# Mutating a helical minibinder against YybR

The target was YybR, a putative helix-turn-helix transcriptional regulator from Rhodobacterales. All structures and binding effects described here came from computer modelling, and none was measured.

Target sequence: MSRNDLADTLCPVSRAIERVGDPWVLMILREMFMGRRRFEDMQRLTGASPHVLSQRLKRLCADEILEKRAYSNRPARYEYHLTEKGRDLWPVIIMLKAWGDKWLGTDGAVDLRHKTCGNKIVPKVTCPDCAEPLDARDISVDIDPALRAENQARRTGGLQGEGHDRRRASDQNRP

Starting design: GEEEEEEELKEFGEEVKSDLFDMIFNLLAETEDEELMMQIDKLYKEAKERLDKAKTKEEFKEIYKDVMEQIEEFEEELEQ

The two are predicted to dock like this:
């Protein structure tokens, strides 16, 4: 199954993974949020080969997550900058860090502090209307009928016709 | 002092490496031609070897000049 198959769906997570679900892309984004702008800095800090990094940077620019800017013309020198679309990936990187800190023994290697109050931050997902912290049990899921049809076609494999989702039938706090 | 001069040389060498490698990597990003990519990768490896062995400011400047000429040649080729 090619990477393009991940984008050929209505599933928003699958479509996002097609764009940024690559280890080197995620490491590039991490370095960008740390303030790196130059190809060489990112190559040295990620450890990716120049060829691999080149391919990933080209794709990130084509997807409008990054933009390439000339900052010198004797000879041409370039920086890469996050777009608004790219900056919206900050929560993804921070949640990966928080998970790694908690479960993989790296707490304290990198501390993030809120500039306003000076405290170490631990990110949380909250409801925008009531500010209640959320976990997966607090969410009900509404699925577009076209996406539900996609999922049913995959489960039946074209021959058996019966999809059943015991999780939907028995679990009032879905996911 | 002598320690200050050694630190200045180390910093100068790292700046030369960083600048040259950044330009070489951006050349690599500008082409899909595998033959040209191999030539640019060869430039990178040769430049790295020379820069890793350099011990004086004069050596760094000489290497910079030589590698810059090759970068400029590749830039001209890519414009075609």
């Amino acid at each position: 199954m090619s990477r393009n198959d991940l984008a050929d769906t209505l599933c928003p997570v699958s479509r996002a993974i097609e764009r940024v679900g690559d280890p080197w892309v995620l490491m590039i984004l991490r370095e960008m949020f740390m303030g790196r702008r130059r190809f060489e800095d990112m190559q040295r800090l990620t450890g990716a080969s120049p060829h691999v990094l080149s391919q990933r940077l080209k794709r990130l620019c084509a997807d409008e997550i990054l933009e390439k800017r000339a900052y010198s013309n004797r000879p041409a020198r370039y920086e890469y900058h996050l777009t608004e679309k790219g900056r919206d990936l900050w929560p993804v990187i921070i949640m990966l860090k928080a998970w790694g800190d908690k479960w993989l023994g790296t707490d304290g290697a990198v501390d993030l502090r809120h500039k306003t109050c000076g405290n170490k931050i631990v990110p949380k997902v909250t409801c925008p209307d009531c500010a209640e912290p959320l976990d997966a049990r607090d969410i009900s899921v509404d699925i577009d009928p076209a996406l539900r049809a996609e999922n049913q076609a995959r489960r039946t494999g074209g021959l058996q016709g019966e999809g059943h989702d015991r999780r939907r039938a028995s679990d009032q706090n879905r996911p | 002092g002598e320690e200050e001069e050694e630190e200045e040389l180390k910093e100068f060498g790292e700046e030369v490496k960083s600048d040259l490698f950044d330009m070489i990597f951006n050349l690599l990003a500008e082409t899909e031609d595998e033959e040209l990519m191999m030539q640019i990768d060869k430039l990178y490896k040769e430049a790295k070897e020379r820069l890793d062995k350099a011990k004086t400011k004069e050596e760094f400047k000489e290497i910079y000049k030589d590698v810059m000429e090759q970068i400029e040649e590749f830039e001209e080729e890519l414009e075609q």

The starting design, an 80-residue minibinder, met the target mainly through helix 1. Binder Phe25 lay against target Phe39, Glu40, Gln43 and Pro50, while binder Asp22 hydrogen-bonded to the backbone of target Phe39 and Glu40. Salt bridges joined binder Asp19, Glu30 and Glu32 to target Arg77, Lys68 and Lys58, respectively. Helix 2 reached target His51 through Met37, and helix 3 met the target loop bearing Pro75 and Arg77.

Trial 1. F25Y/E75G had a strongly negative predicted effect, so the starting design remained the running best. The mutations added a hydroxyl to the ring beside target Phe39 and replaced a helix 3 residue touching target Pro75 with glycine, which tends to destabilize helices. The variant could not be placed reliably on the target, leaving either cause possible.

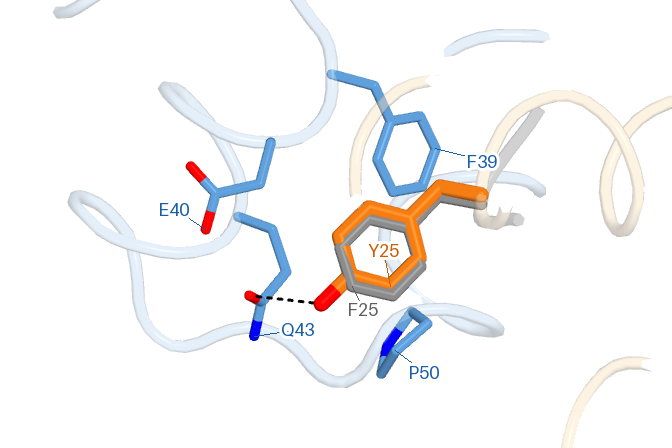
F25Y is shown with the old side chain in gray, the new one in orange, and target Phe39, Glu40, Gln43 and Pro50 in blue. The close-ups each come from a single predicted structure, whose polar contacts are dashed; the text counts only contacts that most of the models share.

Trial 2. D22N/A29M/E32K/K45Y was expected to be a stronger binder and became the running best, with all four mutations carried forward. Where binder Ala29 had only grazed the surface, Met29 rested against target Ser54, Leu57, Lys58 and Tyr80. Binder Tyr45 reached target Ser49 and Pro50, whereas the lysine had made no lasting contact. Binder Asn22 lay against target Phe39 and Arg77 and hydrogen-bonded to Glu40, in place of the aspartate's backbone bonds. The salt bridge from position 32 to target Lys58 was lost. The pose also shifted, and binder Ser18 switched from target Arg38 and Glu40 to Arg77. Added nonpolar packing plausibly explained the gain, although no mutation was tested alone.

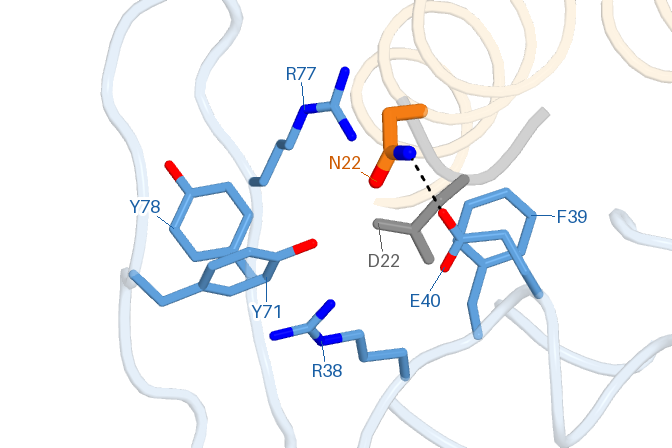
D22N is shown with target Arg38, Phe39, Glu40 and Arg77.

Trial 3. For N22F/F25W, the predicted effect was strongly negative. In the running best, Asn22 hydrogen-bonded to target Glu40, and binder Phe25 sat among target Phe39, Pro50, Leu53, Ser54 and Leu57. Two larger side chains a helical turn apart may have crowded this region, but no dependable pose emerged to confirm it.

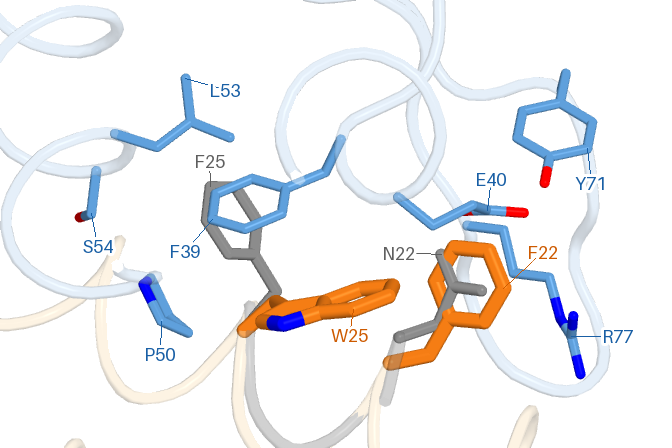
N22F/F25W is shown with target Phe39, Glu40, Pro50 and Arg77.

Trial 4. N22Q/F25L/L28F/T31R was expected to be a much weaker binder. Besides altering positions 22 and 25, it enlarged binder Leu28, which had rested on target Pro50 and His51. It also put a positive charge at position 31, whose backbone had bonded to target Lys58. Crowding or repulsion was conceivable, but the modelled complex was too uncertain to tell.

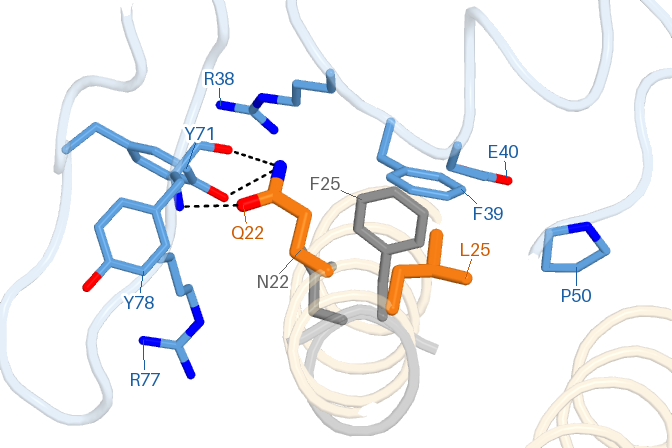
N22Q/F25L appears with target Phe39, Glu40, Pro50 and Arg77.

Trial 5. L28F/M29I/D41E/Y44K had a large negative predicted effect. It changed both helices where they met target Pro50 and His51, including binder Asp41, which had bonded to the His51 backbone, and binder Tyr44, which had bonded to target Gln43. A short, branched isoleucine might also have lacked methionine's reach toward target Leu57 and Tyr80. Without a reliable pose, the cause stayed unresolved.

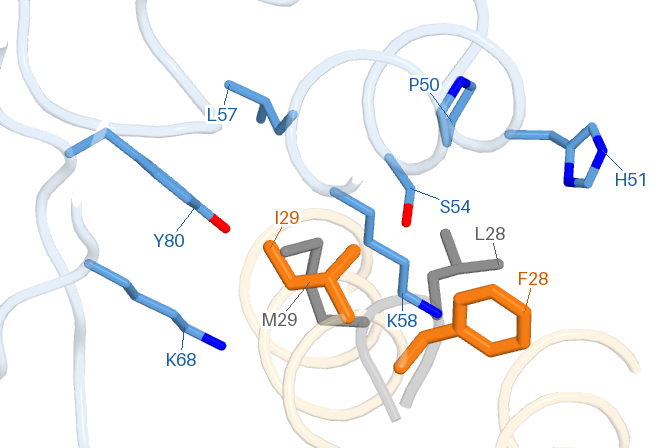
L28F/M29I appears with target Pro50, His51, Leu57 and Tyr80.

Trial 6. With F25M/L28I, the design was expected to be a far weaker binder. Both original side chains had touched target Pro50, and the variant found no convincing placement. Because both replacements remained hydrophobic, the result suggested that nonpolar character alone was not enough at this pair of positions.

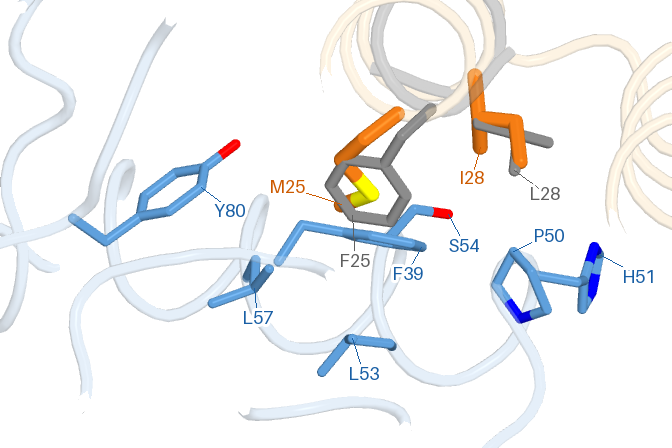
F25M/L28I is shown with target Phe39, Pro50, His51 and Leu53.

Trial 7. For I40L/Y44F, the predicted effect was positive, and both mutations entered the running best. Binder Phe44 gave up the tyrosine's hydrogen bond to target Gln43 but lay against both Gln43 and Pro50. Nearby, binder Asp41 gained a hydrogen bond to target Ser49. Neither residue at position 40 made lasting target contact, so any contribution from it was probably indirect. The hydroxyl at position 44 appeared dispensable, though the gain belonged to the pair.

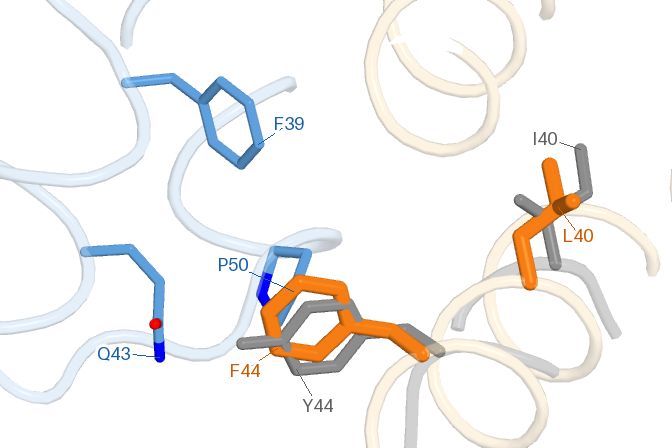
I40L/Y44F is shown with target Phe39, Gln43 and Pro50.

Trial 8. S18A/F25L/E30R/F44V was expected to be a much weaker binder than the new running best. It removed the serine hydroxyl that had bonded to target Arg77 and two rings that had touched target Pro50. It also reversed a charge near target Lys58. Any of these could have mattered, and no trustworthy pose was available to separate them.

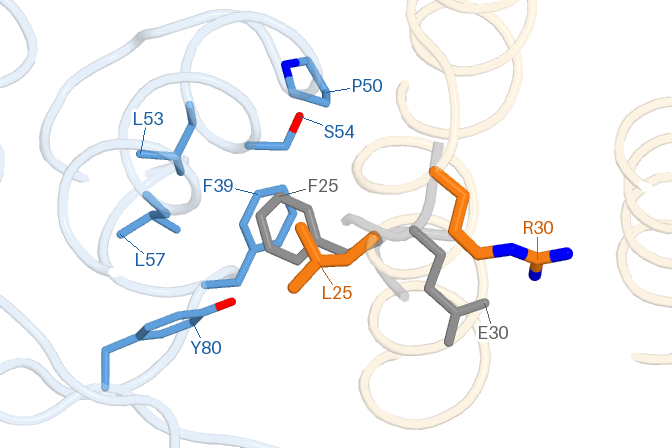
F25L/E30R appears with target Phe39, Pro50, Leu57 and Tyr80.

Trial 9. The predicted effect of N22F/L28Q/E34N/F44I was strongly negative. Binder Glu34 had only brushed target Gln55, whereas Asn22, Leu28 and Phe44 had made steady contacts. A polar residue at 28 and a smaller one at 44 might have covered target Pro50 less well, but the variant's position on the target was uncertain.

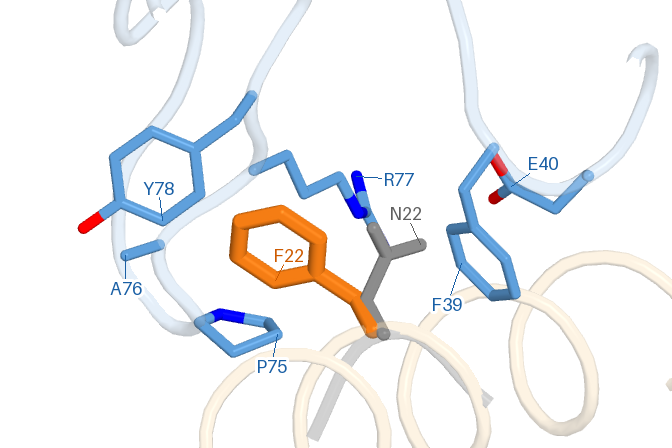
N22F is overlaid on the earlier design's pose, with target Phe39, Glu40, Arg77 and Tyr78.

Trial 10. S18A/L28F/E30D/D41E had a strongly negative predicted effect. Binder Ala18 could not keep the hydrogen bond to target Arg77. The longer Glu41 retained the bond to target Ser49 but lost the aspartate's packing and backbone bond with target His51. Binder Phe28 kept the leucine's partners, and position 30 remained marginal. Elsewhere, binder Phe25 lost touch with target Leu53 and Ser54. The missing polar contacts offered one explanation, though the mutations could not be judged separately.

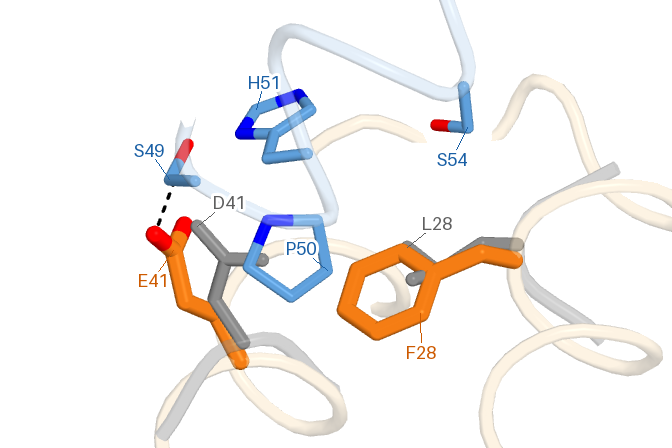
L28F/D41E is shown with target Ser49, Pro50, His51 and Ser54.

Trial 11. L28F/E30F/E34D/F44M was expected to be a far weaker binder. Binder Glu30 and Glu34 had hardly engaged the target, so the changes to Leu28 and Phe44, both beside target Pro50, seemed likelier causes. That inference rested on the old contacts alone, since the new complex could not be modelled with confidence.

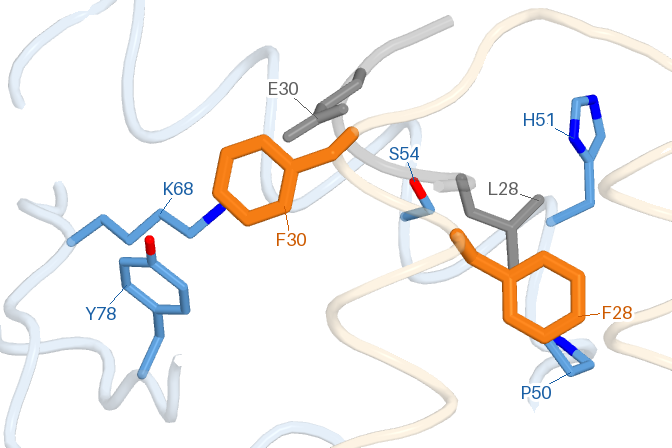
L28F/E30F appears with target Pro50, His51, Lys68 and Tyr78.

Trial 12. For N22D/F25D/M38D/D41S, the predicted effect was negative. Binder Asp22 bonded to the backbone of target Tyr78, Asp25 formed a salt bridge with target Lys68, and Asp38 bonded to target His51. Binder Ser41 kept the bond to that histidine's backbone but lost the one to target Ser49. Meanwhile, binder positions 25 and 29 both lost contact with target Ser54 and Leu57. The new polar interactions apparently did not repay the lost packing and the cost of drawing charged groups out of water.

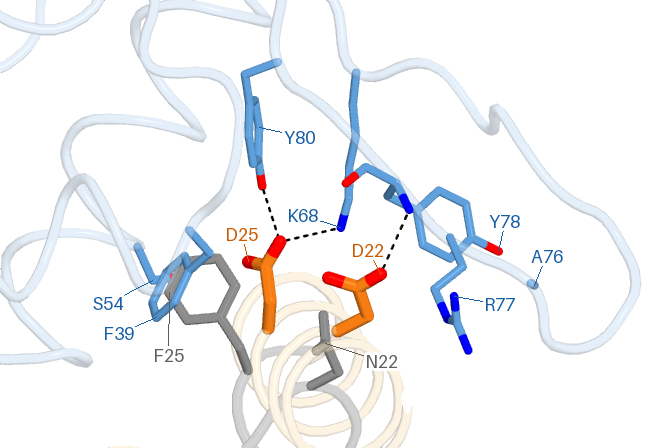
N22D/F25D is shown with target Phe39, Lys68, Tyr78 and Tyr80.

Trial 13. With N26D/M37I, the design was expected to be a much weaker binder. Binder Asp26 still touched target Tyr78 but lost the hydrogen bond to the backbone of target Ala76, plausibly because aspartate lacks asparagine's amide donor. Binder Ile37 kept target His51 but no longer reached Gln55. The bonds from binder Ser18 to target Arg77 and from binder Asp41 to target Ser49 also disappeared.

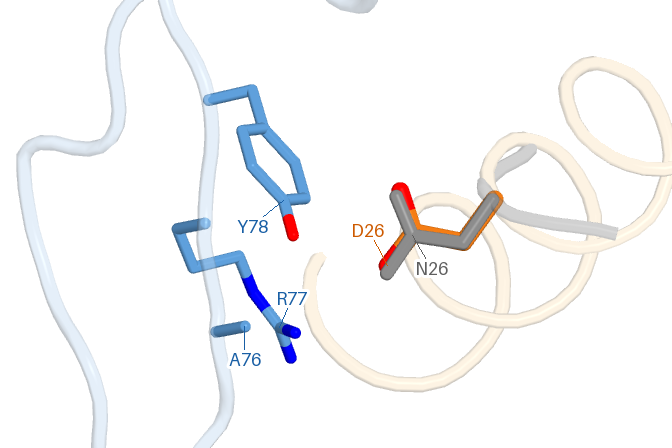
N26D is shown with target Ala76, Arg77 and Tyr78.

Trial 14. D19E/F25S had a roughly neutral predicted effect, and the running best was retained. Binder Glu19 lost the salt bridge to target Arg77, and Ser25 kept only target Phe39 among the ring's partners. New contacts from binder Met29 to target Phe39 and from binder Asn22 to the target Ala76 backbone may have compensated. The contacts did not fully explain this tolerance, but it argued against blaming earlier outcomes simply on loss of the Phe25 ring.

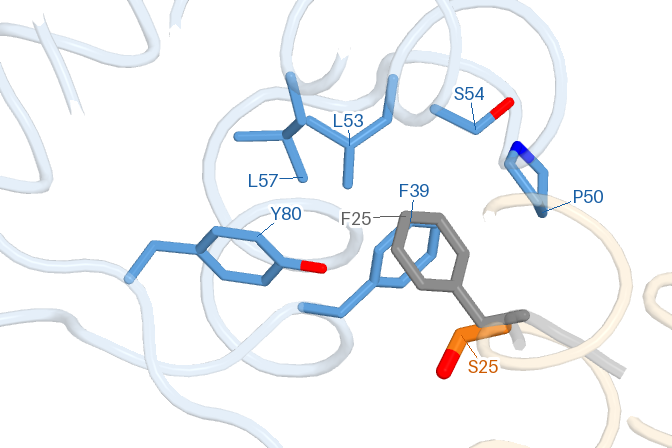
F25S appears with target Phe39, Pro50, Leu53 and Leu57.

Trial 15. F21V/F44N was expected to be a weaker binder. Binder Val21 rested on target Phe39, which the phenylalanine had only skimmed. Binder Asn44 kept target Pro50 but lost Gln43, and neighboring binder Tyr45 lost target Ser49 and Pro50. Reduced packing along helix 2 was a plausible cause.

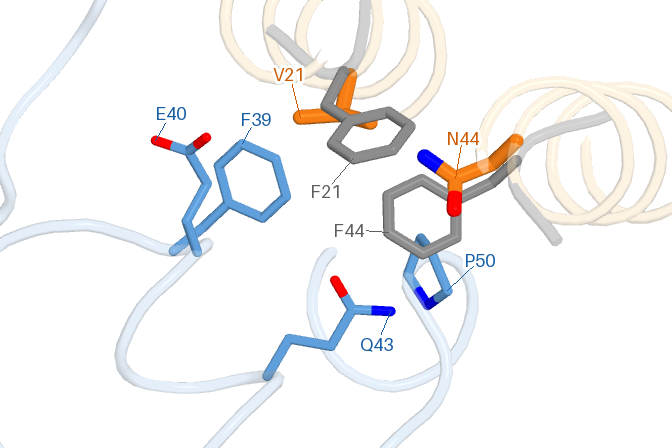
F21V/F44N is shown with target Phe39, Glu40, Gln43 and Pro50.

Trial 16. D19E/M38K left predicted binding about unchanged and was not carried forward. Binder Glu19 again lost the salt bridge to target Arg77, and Lys38 only grazed target His51, where methionine had made steady contact. Neither interaction therefore seemed essential.

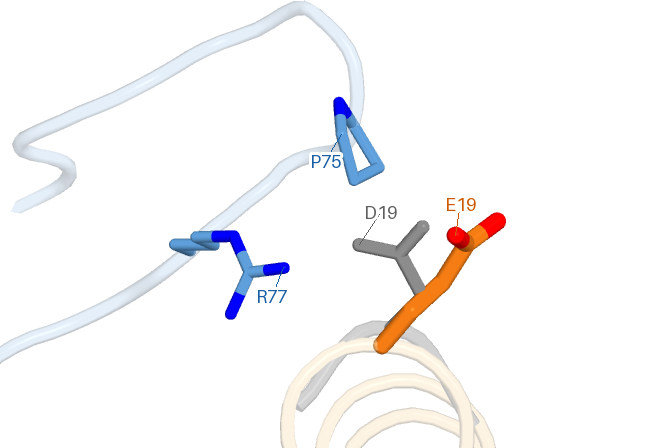
D19E appears with target Pro75 and Arg77.

Trial 17. For L28V/T31Y/M37S/D41F, the predicted effect was strongly negative. It shortened two side chains touching target His51, added a ring near target Lys58, and removed the carboxylate that had bonded to target Ser49 and His51. Disruption around the histidine was a reasonable guess, but no reliable pose supported it.

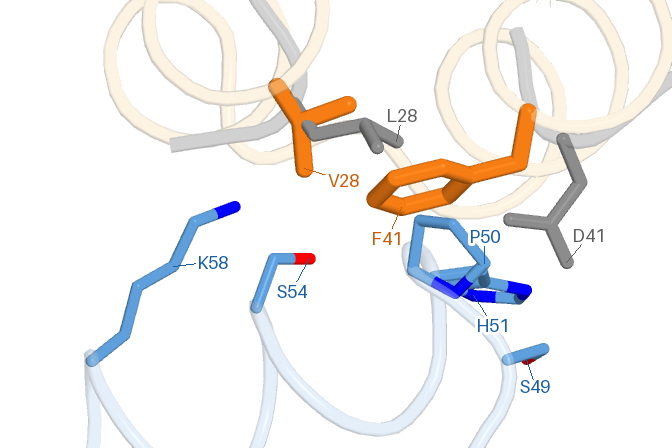
L28V/D41F is overlaid on the earlier design's pose, with target Ser49, Pro50, His51 and Lys58.

The overall best was the design from trial 7, carrying D22N/A29M/E32K/I40L/Y44F/K45Y. It was expected to be a much stronger binder than the starting design, and its interface was modelled with confidence.

Final design: GEEEEEEELKEFGEEVKSDLFNMIFNLLMETKDEELMMQLDKLFYEAKERLDKAKTKEEFKEIYKDVMEQIEEFEEELEQ

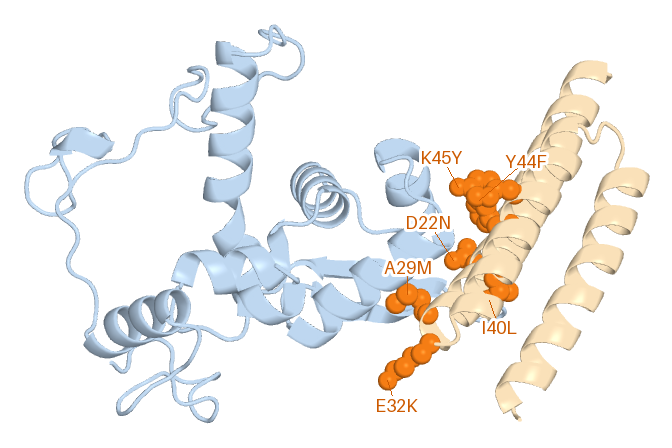
The final complex shows the target in pale blue and the binder in pale orange, with side chains that differ from the start as orange spheres.

On helix 1, the predictions favored a nonpolar center: Leu28 against target Pro50 and His51, and a long side chain such as Met29 reaching target Leu57 and Tyr80. Binder Phe25 filled the adjoining patch around target Phe39, although serine was tolerated in one combination. Beside this center they favored neutral hydrogen-bonding residues, with binder Ser18, Asn22 and Asn26 meeting target Arg77, Glu40 and the Ala76 backbone, respectively.

On helix 2, they favored Met37 across target His51 and Gln55, the short carboxylate of Asp41 between target Ser49 and the His51 backbone, and aromatic rings at 44 and 45 around target Pro50. Binder positions 19 and 38 appeared more forgiving.

The predictions disfavored every combination that replaced binder Leu28 or Asp41, removed the ring at 44, enlarged Asn22, or paired an aspartate at 26 with an isoleucine at 37. Because mutations always came in groups, these preferences remained inferences about the individual positions.